Designing a nanobody against SdhE

The target is the FAD assembly factor SdhE: MTAVNTSTFSHQSDPHRRARLRWRARRGLLENDIIVERFFNRYETELSDDDVGALTQLFELPDNDLMDLLLARKEPEGALDVPSVRHVLSLLRAV

The starting nanobody, numbered sequentially along its chain: EVQLVESGGGTVQPGGSLRLSCEVSGTNFRIIEMGWDRQAPGKQRELVATIKSDGRINYADSVKGRFAISRDKDKNTVYLEMNNLKPEDTAVYYCDVLTRDLILGGYPESWGQGTQVTVSS

Backbone model:
Amino acid sequence: MTAVNTSTFSHQSDPHRRARLRWRARRGLLENDIIVERFFNRYETELSDDDVGALTQLFELPDNDLMDLLLARKEPEGALDVPSVRHVLSLLRAV
Amino acid sequence: EVQLVESGGGTVQPGGSLRLSCEVSGTNFRIIEMGWDRQAPGKQRELVATIKSDGRINYADSVKGRFAISRDKDKNTVYLEMNNLKPEDTAVYYCDVLTRDLILGGYPESWGQGTQVTVSS
């Protein structure tokens, strides 16, 4: 087995990985899509691999649950209540 | 470690149909999304269609109504049925997979080597 360099798999080194994250974030609900588009317009090239993991976790949520978090109607709970998720959520809420 | 094998490409006339297949093996991680990208000569690689583990499907606007993505969970296989093909659909089509690594964390992503689709008269 050849050692895998984590920089070889980093999000920022591959424009296609960046496009796929943005694709995964599209929900078809206007409010979510506006927030997500503003977020990626601002931060797309600055996301760390930890940020990307946290965003991917958030984007797995059903549309209404994600909307509640983006609009601060709920706070992260359980597996979502970790520093990386709280960090990216704070950025999403500020755009 | 993860292997993706695309098949089903070829040359067809405009208006024709093709069905692409991609079998994913070599991973113990949960597959959360599968899909297809394509790259035409001299163009940027673009997303075509995705299917999530919960059944949500997304298509690029350029293929809606003509392409259909589906998944066979028993075989970890994703399909792309392409109908009413047009010359602008000519490209190498890549299968992709997104997984969840609960042990080390993260969402490892992988692509196949691609299969050629050519639409010409």

Every structure and outcome here is computed, not measured.

1. How does changing the nanobody's arginine 30 to threonine, aspartate 54 to asparagine and glutamate 109 to aspartate affect binding? Predicted binding is about the same, so the starting design remains the reference. Thr30 in CDR1 loses the salt bridge to target Glu60, and Asn54, like its predecessor, makes no stable contact. In CDR3, the shorter Asp109 only grazes target Arg20 and Arg24, which Glu109 bridges. The contacts don't explain why these losses are tolerated.

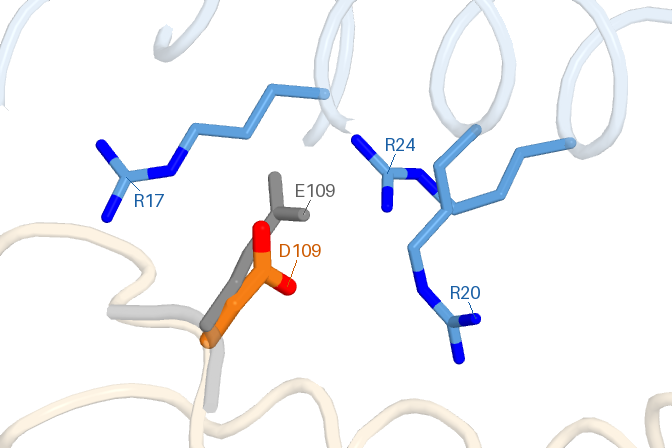
Glutamate 109 to aspartate, with the old side chain gray, the new one orange, and target Arg17, Arg20 and Arg24 blue. Here and below, any dashes link polar atoms that lie close in one sampled model; the discussion ignores those that don't recur across predictions.

2. Is binding worse or better with leucine 98 to alanine and tyrosine 107 to asparagine? Worse, by prediction, and the model cannot place the variant reliably. In the reference, Leu98 rests against target Arg24, while Tyr107 covers target Gly53, Thr56 and Glu60 and hydrogen-bonds to the last. Shrinking both CDR3 residues probably removes too much contact surface.

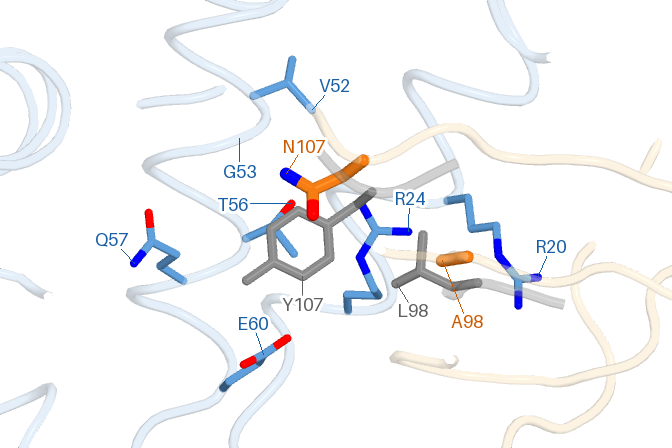
Tyrosine 107 to asparagine and leucine 98 to alanine, near target Arg24, Thr56 and Glu60.

3. Would leucine 98 to phenylalanine and tyrosine 107 to phenylalanine hurt binding? No, likely no real effect, and the reference stays. Phe98 keeps target Arg24 and also reaches Thr56. Phe107, lacking a hydroxyl, gives up target Glu60 but lies against Gly53, Thr56 and Gln57. Bulk at these positions may matter more than that hydrogen bond.

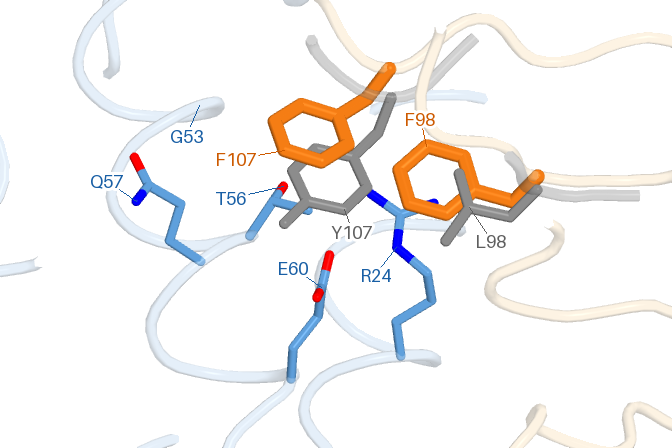
Tyrosine 107 and leucine 98 to phenylalanine, near target Arg24, Thr56 and Gln57.

4. Is the variant with threonine 50 to phenylalanine, tyrosine 107 to lysine and glutamate 109 to tyrosine a gain or a loss? A predicted loss, with no dependable binding arrangement. It gives up Thr50's hydroxyl, which bonds to target Trp23, the ring at 107, and Glu109's charge beside target Arg20 and Arg24. Any of these could be responsible.

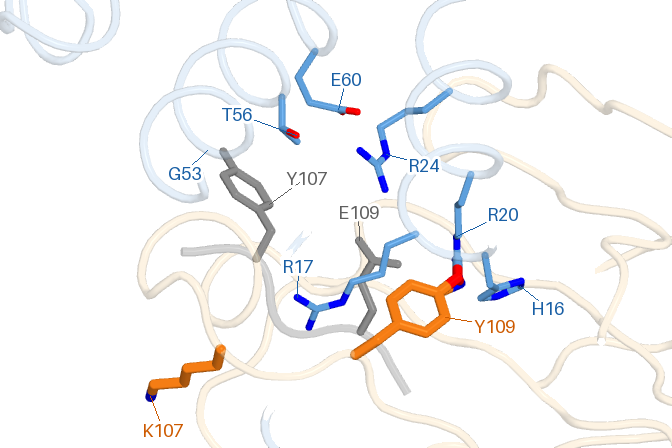
Glutamate 109 to tyrosine and tyrosine 107 to lysine, near target Arg20, Arg24 and Glu60.

5. Do threonine 99 to isoleucine, arginine 100 to tryptophan and proline 108 to leucine favour binding or disfavour it? The prediction favours them, and this variant becomes the reference. None of these CDR3 positions holds the target before or after, although Leu108 brushes target Ser7. Framework Trp111 and Gln113 gain contacts with target Asn5 and Ala3, so the benefit may come indirectly, through the loop's shape.

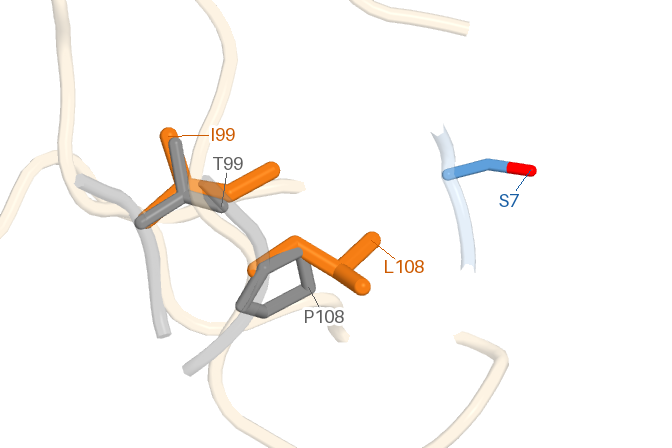
Proline 108 to leucine and threonine 99 to isoleucine, with target Ser7.

6. Do arginine 56 to tyrosine and tyrosine 59 to leucine bring stronger binding than the reference? Yes, stronger binding is predicted, and both carry forward. In CDR2, Arg56 bridges target Asp63 but sits near the like charge of target Arg27. Tyr56 instead lies against Arg27 and hydrogen-bonds to its backbone, while the nanobody's Asp54 gains a salt bridge to it. Position 59 stays peripheral, so relieving repulsion at 56 is a plausible explanation.

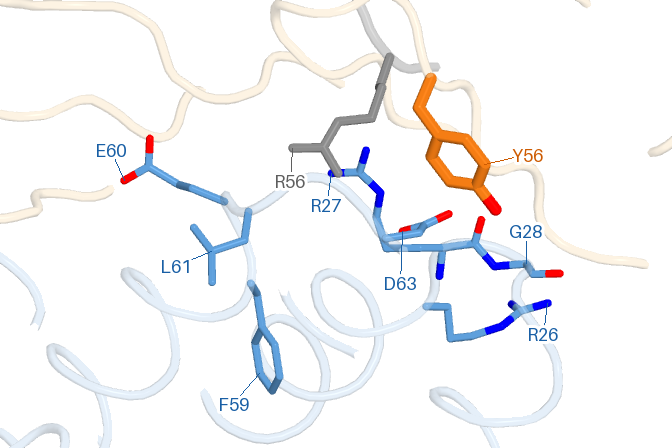
Arginine 56 to tyrosine, near target Arg27, Glu60 and Asp63.

7. What is the effect of asparagine 58 to glycine and aspartate 96 to serine? Computed binding is essentially unaltered, and neither is kept. Gly58 loses most of Asn58's contact with target Trp23, including a hydrogen bond to its backbone. Ser96 replaces a salt bridge to target Arg20 with a hydrogen bond, suggesting that a small polar group can suffice there.

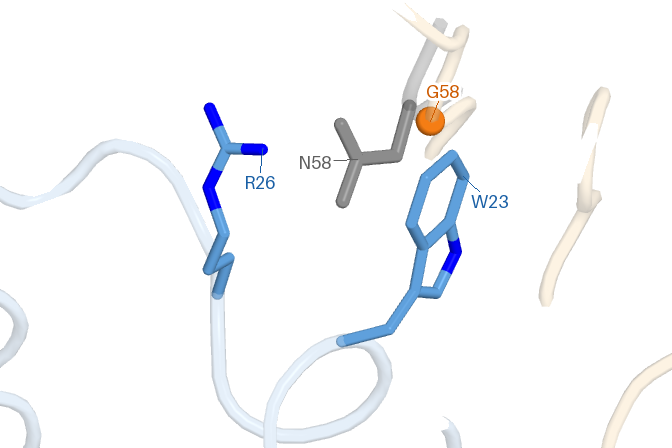
Asparagine 58 to glycine, near target Trp23 and Arg26.

8. Is binding worse or better with tyrosine 56 to arginine and glutamate 109 to aspartate? It is predicted to be worse. Arg56 regains target Asp63 but again crowds Arg27 with positive charge, and the nanobody's Asp54 loses its bridge to Arg27. Asp109 bridges target Arg20 and Arg24 rather than Arg17 and Arg24. With that acid still engaged, position 56 seems the likelier cause.

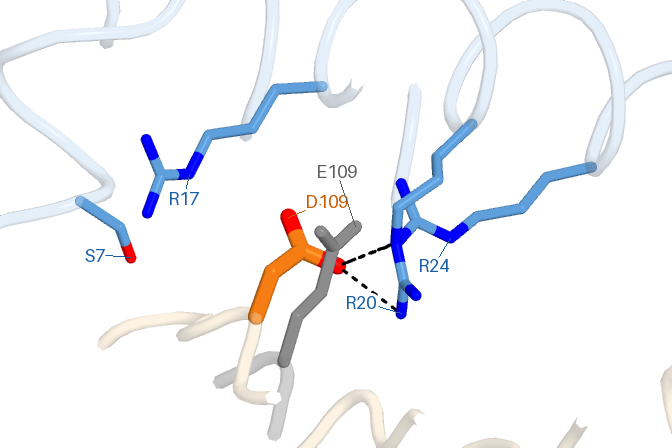
Glutamate 109 to aspartate, near target Arg17, Arg20 and Arg24.

9. Would aspartate 96 to glutamine and leucine 98 to aspartate hurt binding? Yes, they are predicted to hurt badly, leaving the complex uncertain. Gln96 is longer and cannot form Asp96's salt bridge with target Arg20. Asp98 might seem to suit target Arg24, but it removes the nonpolar surface that Leu98 lays against that residue.

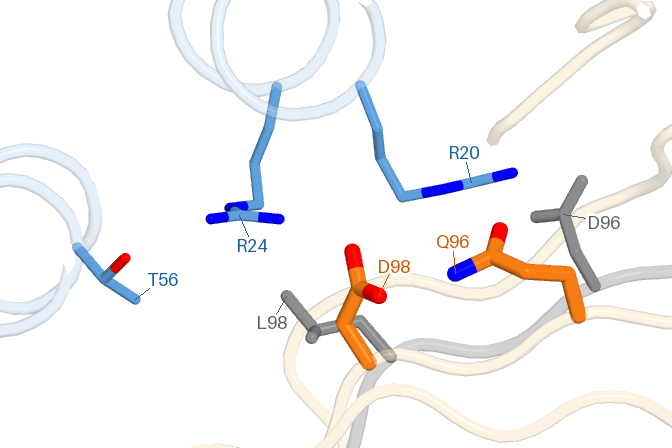
Leucine 98 to aspartate and aspartate 96 to glutamine, near target Arg20 and Arg24.

10. Do tyrosine 56 to leucine and leucine 59 to methionine amount to a gain or a loss? A loss, in the model. Leu56 still touches target Arg27 but drops the hydrogen bond to its backbone, and the nanobody's Lys52 and Asp54 lose their hold on Arg27. Met59 remains marginal. Simply being uncharged at 56 appears insufficient.

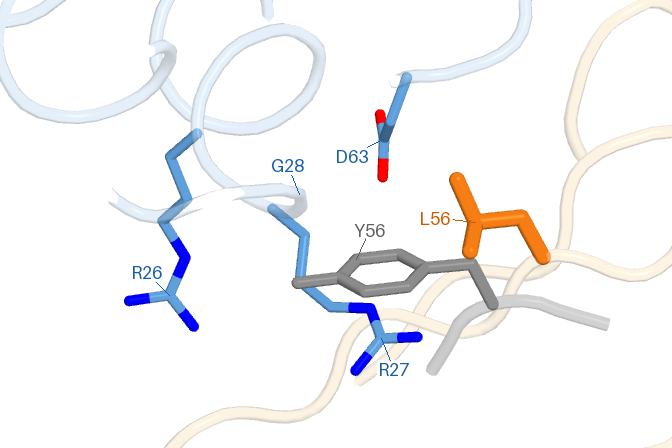
Tyrosine 56 to leucine, near target Arg26 and Arg27.

11. Do arginine 30 to proline and leucine 104 to valine favour binding or disfavour it? The prediction disfavours them strongly and offers no trustworthy placement. Arg30's bridge to target Glu60 seems dispensable in the first variant, and Leu104 only skims target Asn5. Proline restricts the backbone, so a distorted CDR1 is possible, though the valine cannot be excluded.

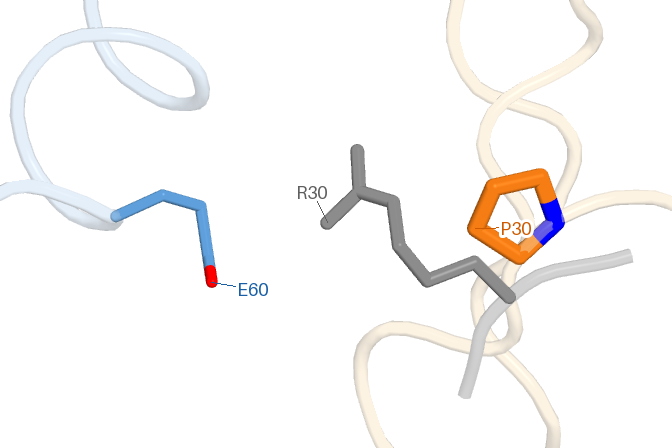
Arginine 30 to proline, with target Glu60.

12. Do lysine 52 to methionine and aspartate 101 to asparagine bring stronger binding? Yes, the model expects so, and this becomes the reference. Lys52 hydrogen-bonds to the backbone of target Arg24 but puts positive charge beside Arg27. Neutral Met52 settles against Arg24, while position 101 makes no lasting contact either way. Removing the repulsion may outweigh lost polar contacts, including the nanobody's Thr50 bond to target Trp23.

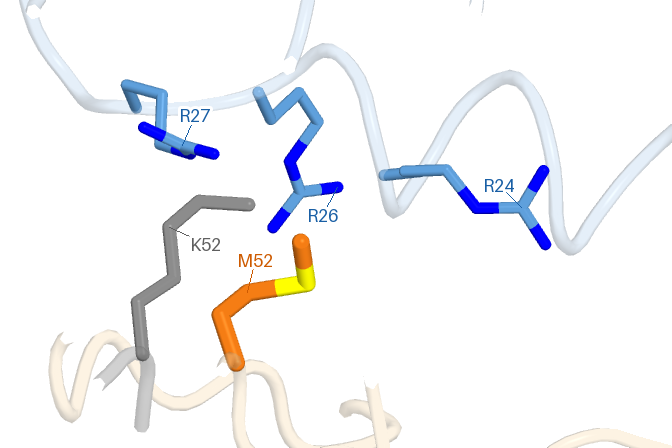
Lysine 52 to methionine, near target Arg24 and Arg27.

13. What do arginine 30 to phenylalanine, methionine 52 to tyrosine and leucine 98 to phenylalanine do to binding? Predicted binding suffers greatly, with no reliable docking. Phe30 cannot bridge target Glu60, and rings replace both Met52 and Leu98 beside target Arg24. Phe98 is tolerated in the third variant, so the other substitutions, or their combined bulk, may be responsible.

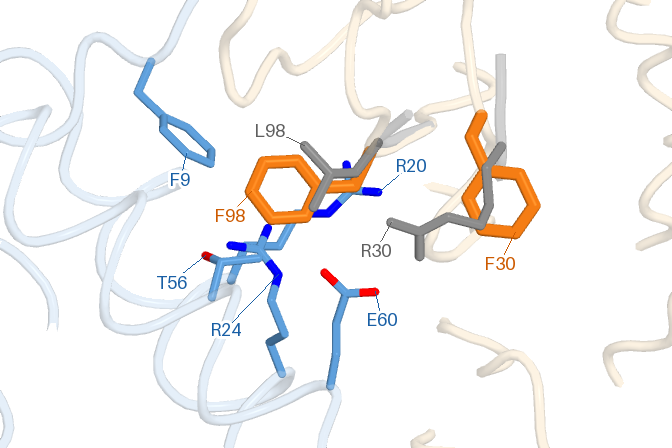
Leucine 98 and arginine 30 to phenylalanine, laid onto the reference pose near target Arg24 and Glu60.

14. Is binding worse or better with glutamate 33 to tyrosine and aspartate 54 to glutamine? Far worse, by prediction. Tyr33 in CDR1 still touches target Arg20 and Arg24 and hydrogen-bonds to Arg20, but Glu33's salt bridges to both disappear. Gln54 leaves target Arg27 for the backbone of Phe59 and Glu60. Neutral contacts seem a poor exchange for acids on this arginine-rich surface.

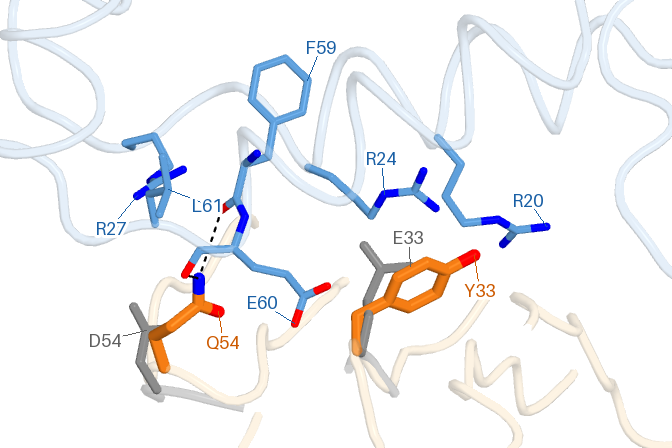
Glutamate 33 to tyrosine and aspartate 54 to glutamine, near target Arg20, Arg24 and Arg27.

15. Would methionine 52 to glutamine and tyrosine 56 to arginine hurt binding? No, little change is predicted, and the reference stands. Gln52 preserves the contact with target Arg24. Arg56 again faces target Arg27, and Asp54's bridge is lost, but the new arginine hydrogen-bonds to the target backbone at Arg24, Arg26 and Phe59. Those bonds, and the absence of Lys52's charge, may explain its tolerance here.

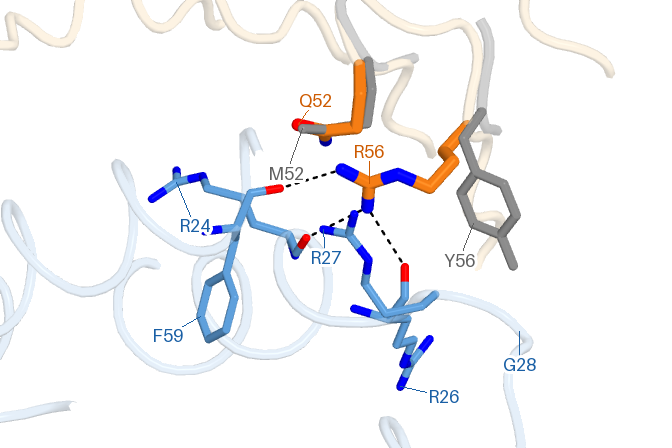
Tyrosine 56 to arginine and methionine 52 to glutamine, near target Arg24, Arg26 and Arg27.

16. Is the variant with glutamate 33 to aspartate, threonine 50 to phenylalanine and aspartate 96 to tryptophan a gain or a loss? A large predicted loss, and its position on the target is unresolved. Asp33 has less reach toward target Arg20 and Arg24. Large rings replace Thr50 against target Trp23 and Asp96 against Arg20, probably crowding the interface while removing a salt bridge.

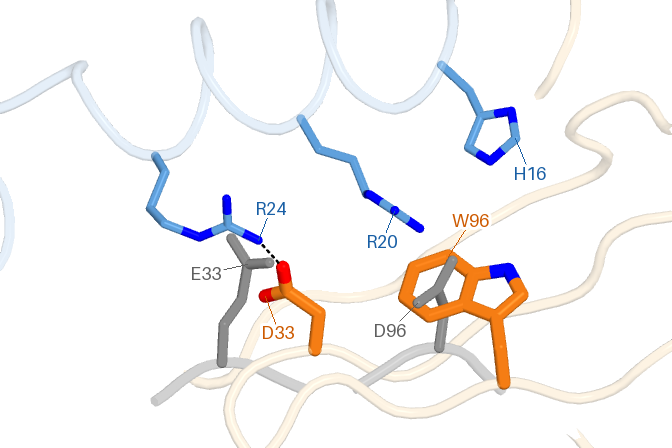
Aspartate 96 to tryptophan and glutamate 33 to aspartate, near target Arg20 and Arg24.

17. Do glutamate 33 to arginine, tyrosine 107 to arginine and serine 110 to valine favour binding or disfavour it? They strongly disfavour it in the model, which finds no convincing fit. Arg33 would put positive charge beside target Arg20 and Arg24. Also sacrificed are Tyr107's ring, which spans target Phe9, Thr56 and their neighbours, and Ser110's hydroxyl, which bonds to target Thr6.

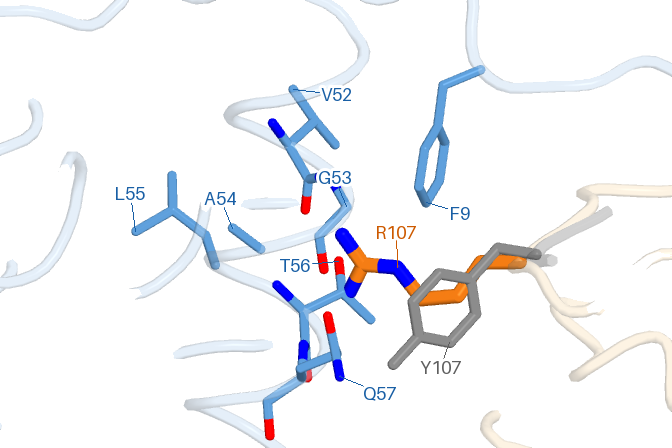
Tyrosine 107 to arginine, laid onto the reference pose near target Phe9, Thr56 and Gln57.

18. Do aspartate 54 to threonine and tyrosine 107 to alanine bring stronger binding? No, predicted binding weakens sharply. Thr54 trades the salt bridge with target Arg27 for contact with Glu60. Ala107 retains none of the tyrosine's hold on target Phe9, Gly53, Thr56, Gln57 and Glu60. Since the fifteenth variant tolerates losing that bridge, the missing ring is probably the greater cost.

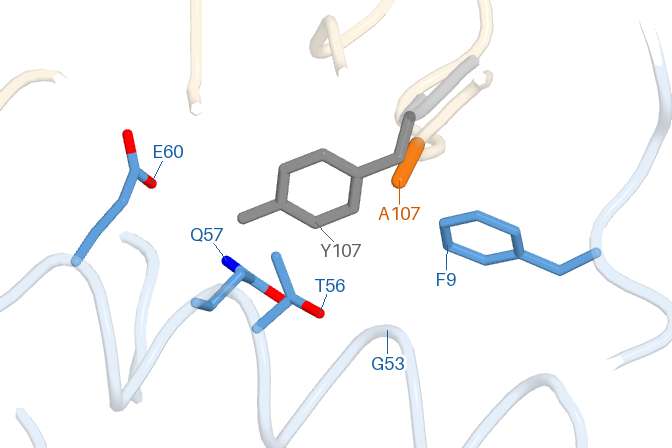
Tyrosine 107 to alanine, near target Phe9, Thr56, Gln57 and Glu60.

19. How do asparagine 58 to arginine and leucine 59 to tyrosine affect binding? Predicted binding improves, and both are kept. Arg58 retains Asn58's contacts with target Trp23 and extends to Arg26, while the restored Tyr59 only grazes Trp23. The nanobody's Thr50 and Tyr56 recover hydrogen bonds to target Trp23 and Arg27. Added contact may outweigh the like charges of Arg58 and target Arg26.

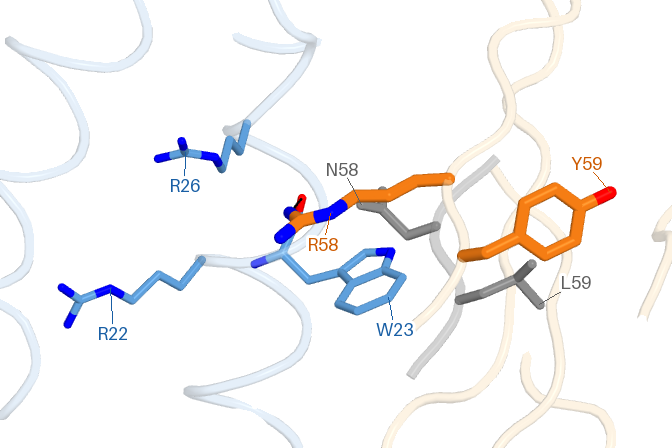
Asparagine 58 to arginine and leucine 59 to tyrosine, near target Trp23 and Arg26.

This last variant is the best overall, predicted to bind far better than the start, with a confidently modelled interface. It carries Met52, Tyr56, Arg58, Ile99, Trp100, Asn101 and Leu108.

Final sequence: EVQLVESGGGTVQPGGSLRLSCEVSGTNFRIIEMGWDRQAPGKQRELVATIMSDGYIRYADSVKGRFAISRDKDKNTVYLEMNNLKPEDTAVYYCDVLIWNLILGGYLESWGQGTQVTVSS

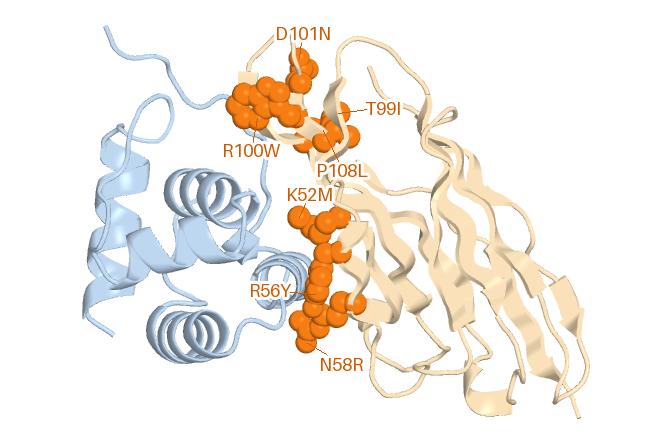
The final complex, with the target pale blue, the nanobody pale orange and side chains that differ from the start as orange spheres.

So what does SdhE want from a binder? The predictions favour acids facing its Arg17, Arg20, Arg24 and Arg27, supplied by the nanobody's Glu33, Asp37, Asp54, Asp96 and Glu109, though some individual bridges are dispensable. They favour an aromatic ring at 107 against target Thr56 and its neighbours, and a sizeable nonpolar residue at 98 against target Arg24. In CDR2, they favour methionine at 52, tyrosine at 56 and arginine at 58, with Thr50 and framework Leu47 against target Trp23.

The predictions argue against shrinking or charging positions 98 and 107, large rings at 50 or 96, replacing Glu33, and proline at 30, although each comes bundled with other substitutions. Positive charge near target Arg27 usually looks costly, but Arg56 beside Gln52 shows that its neighbours and compensating contacts matter.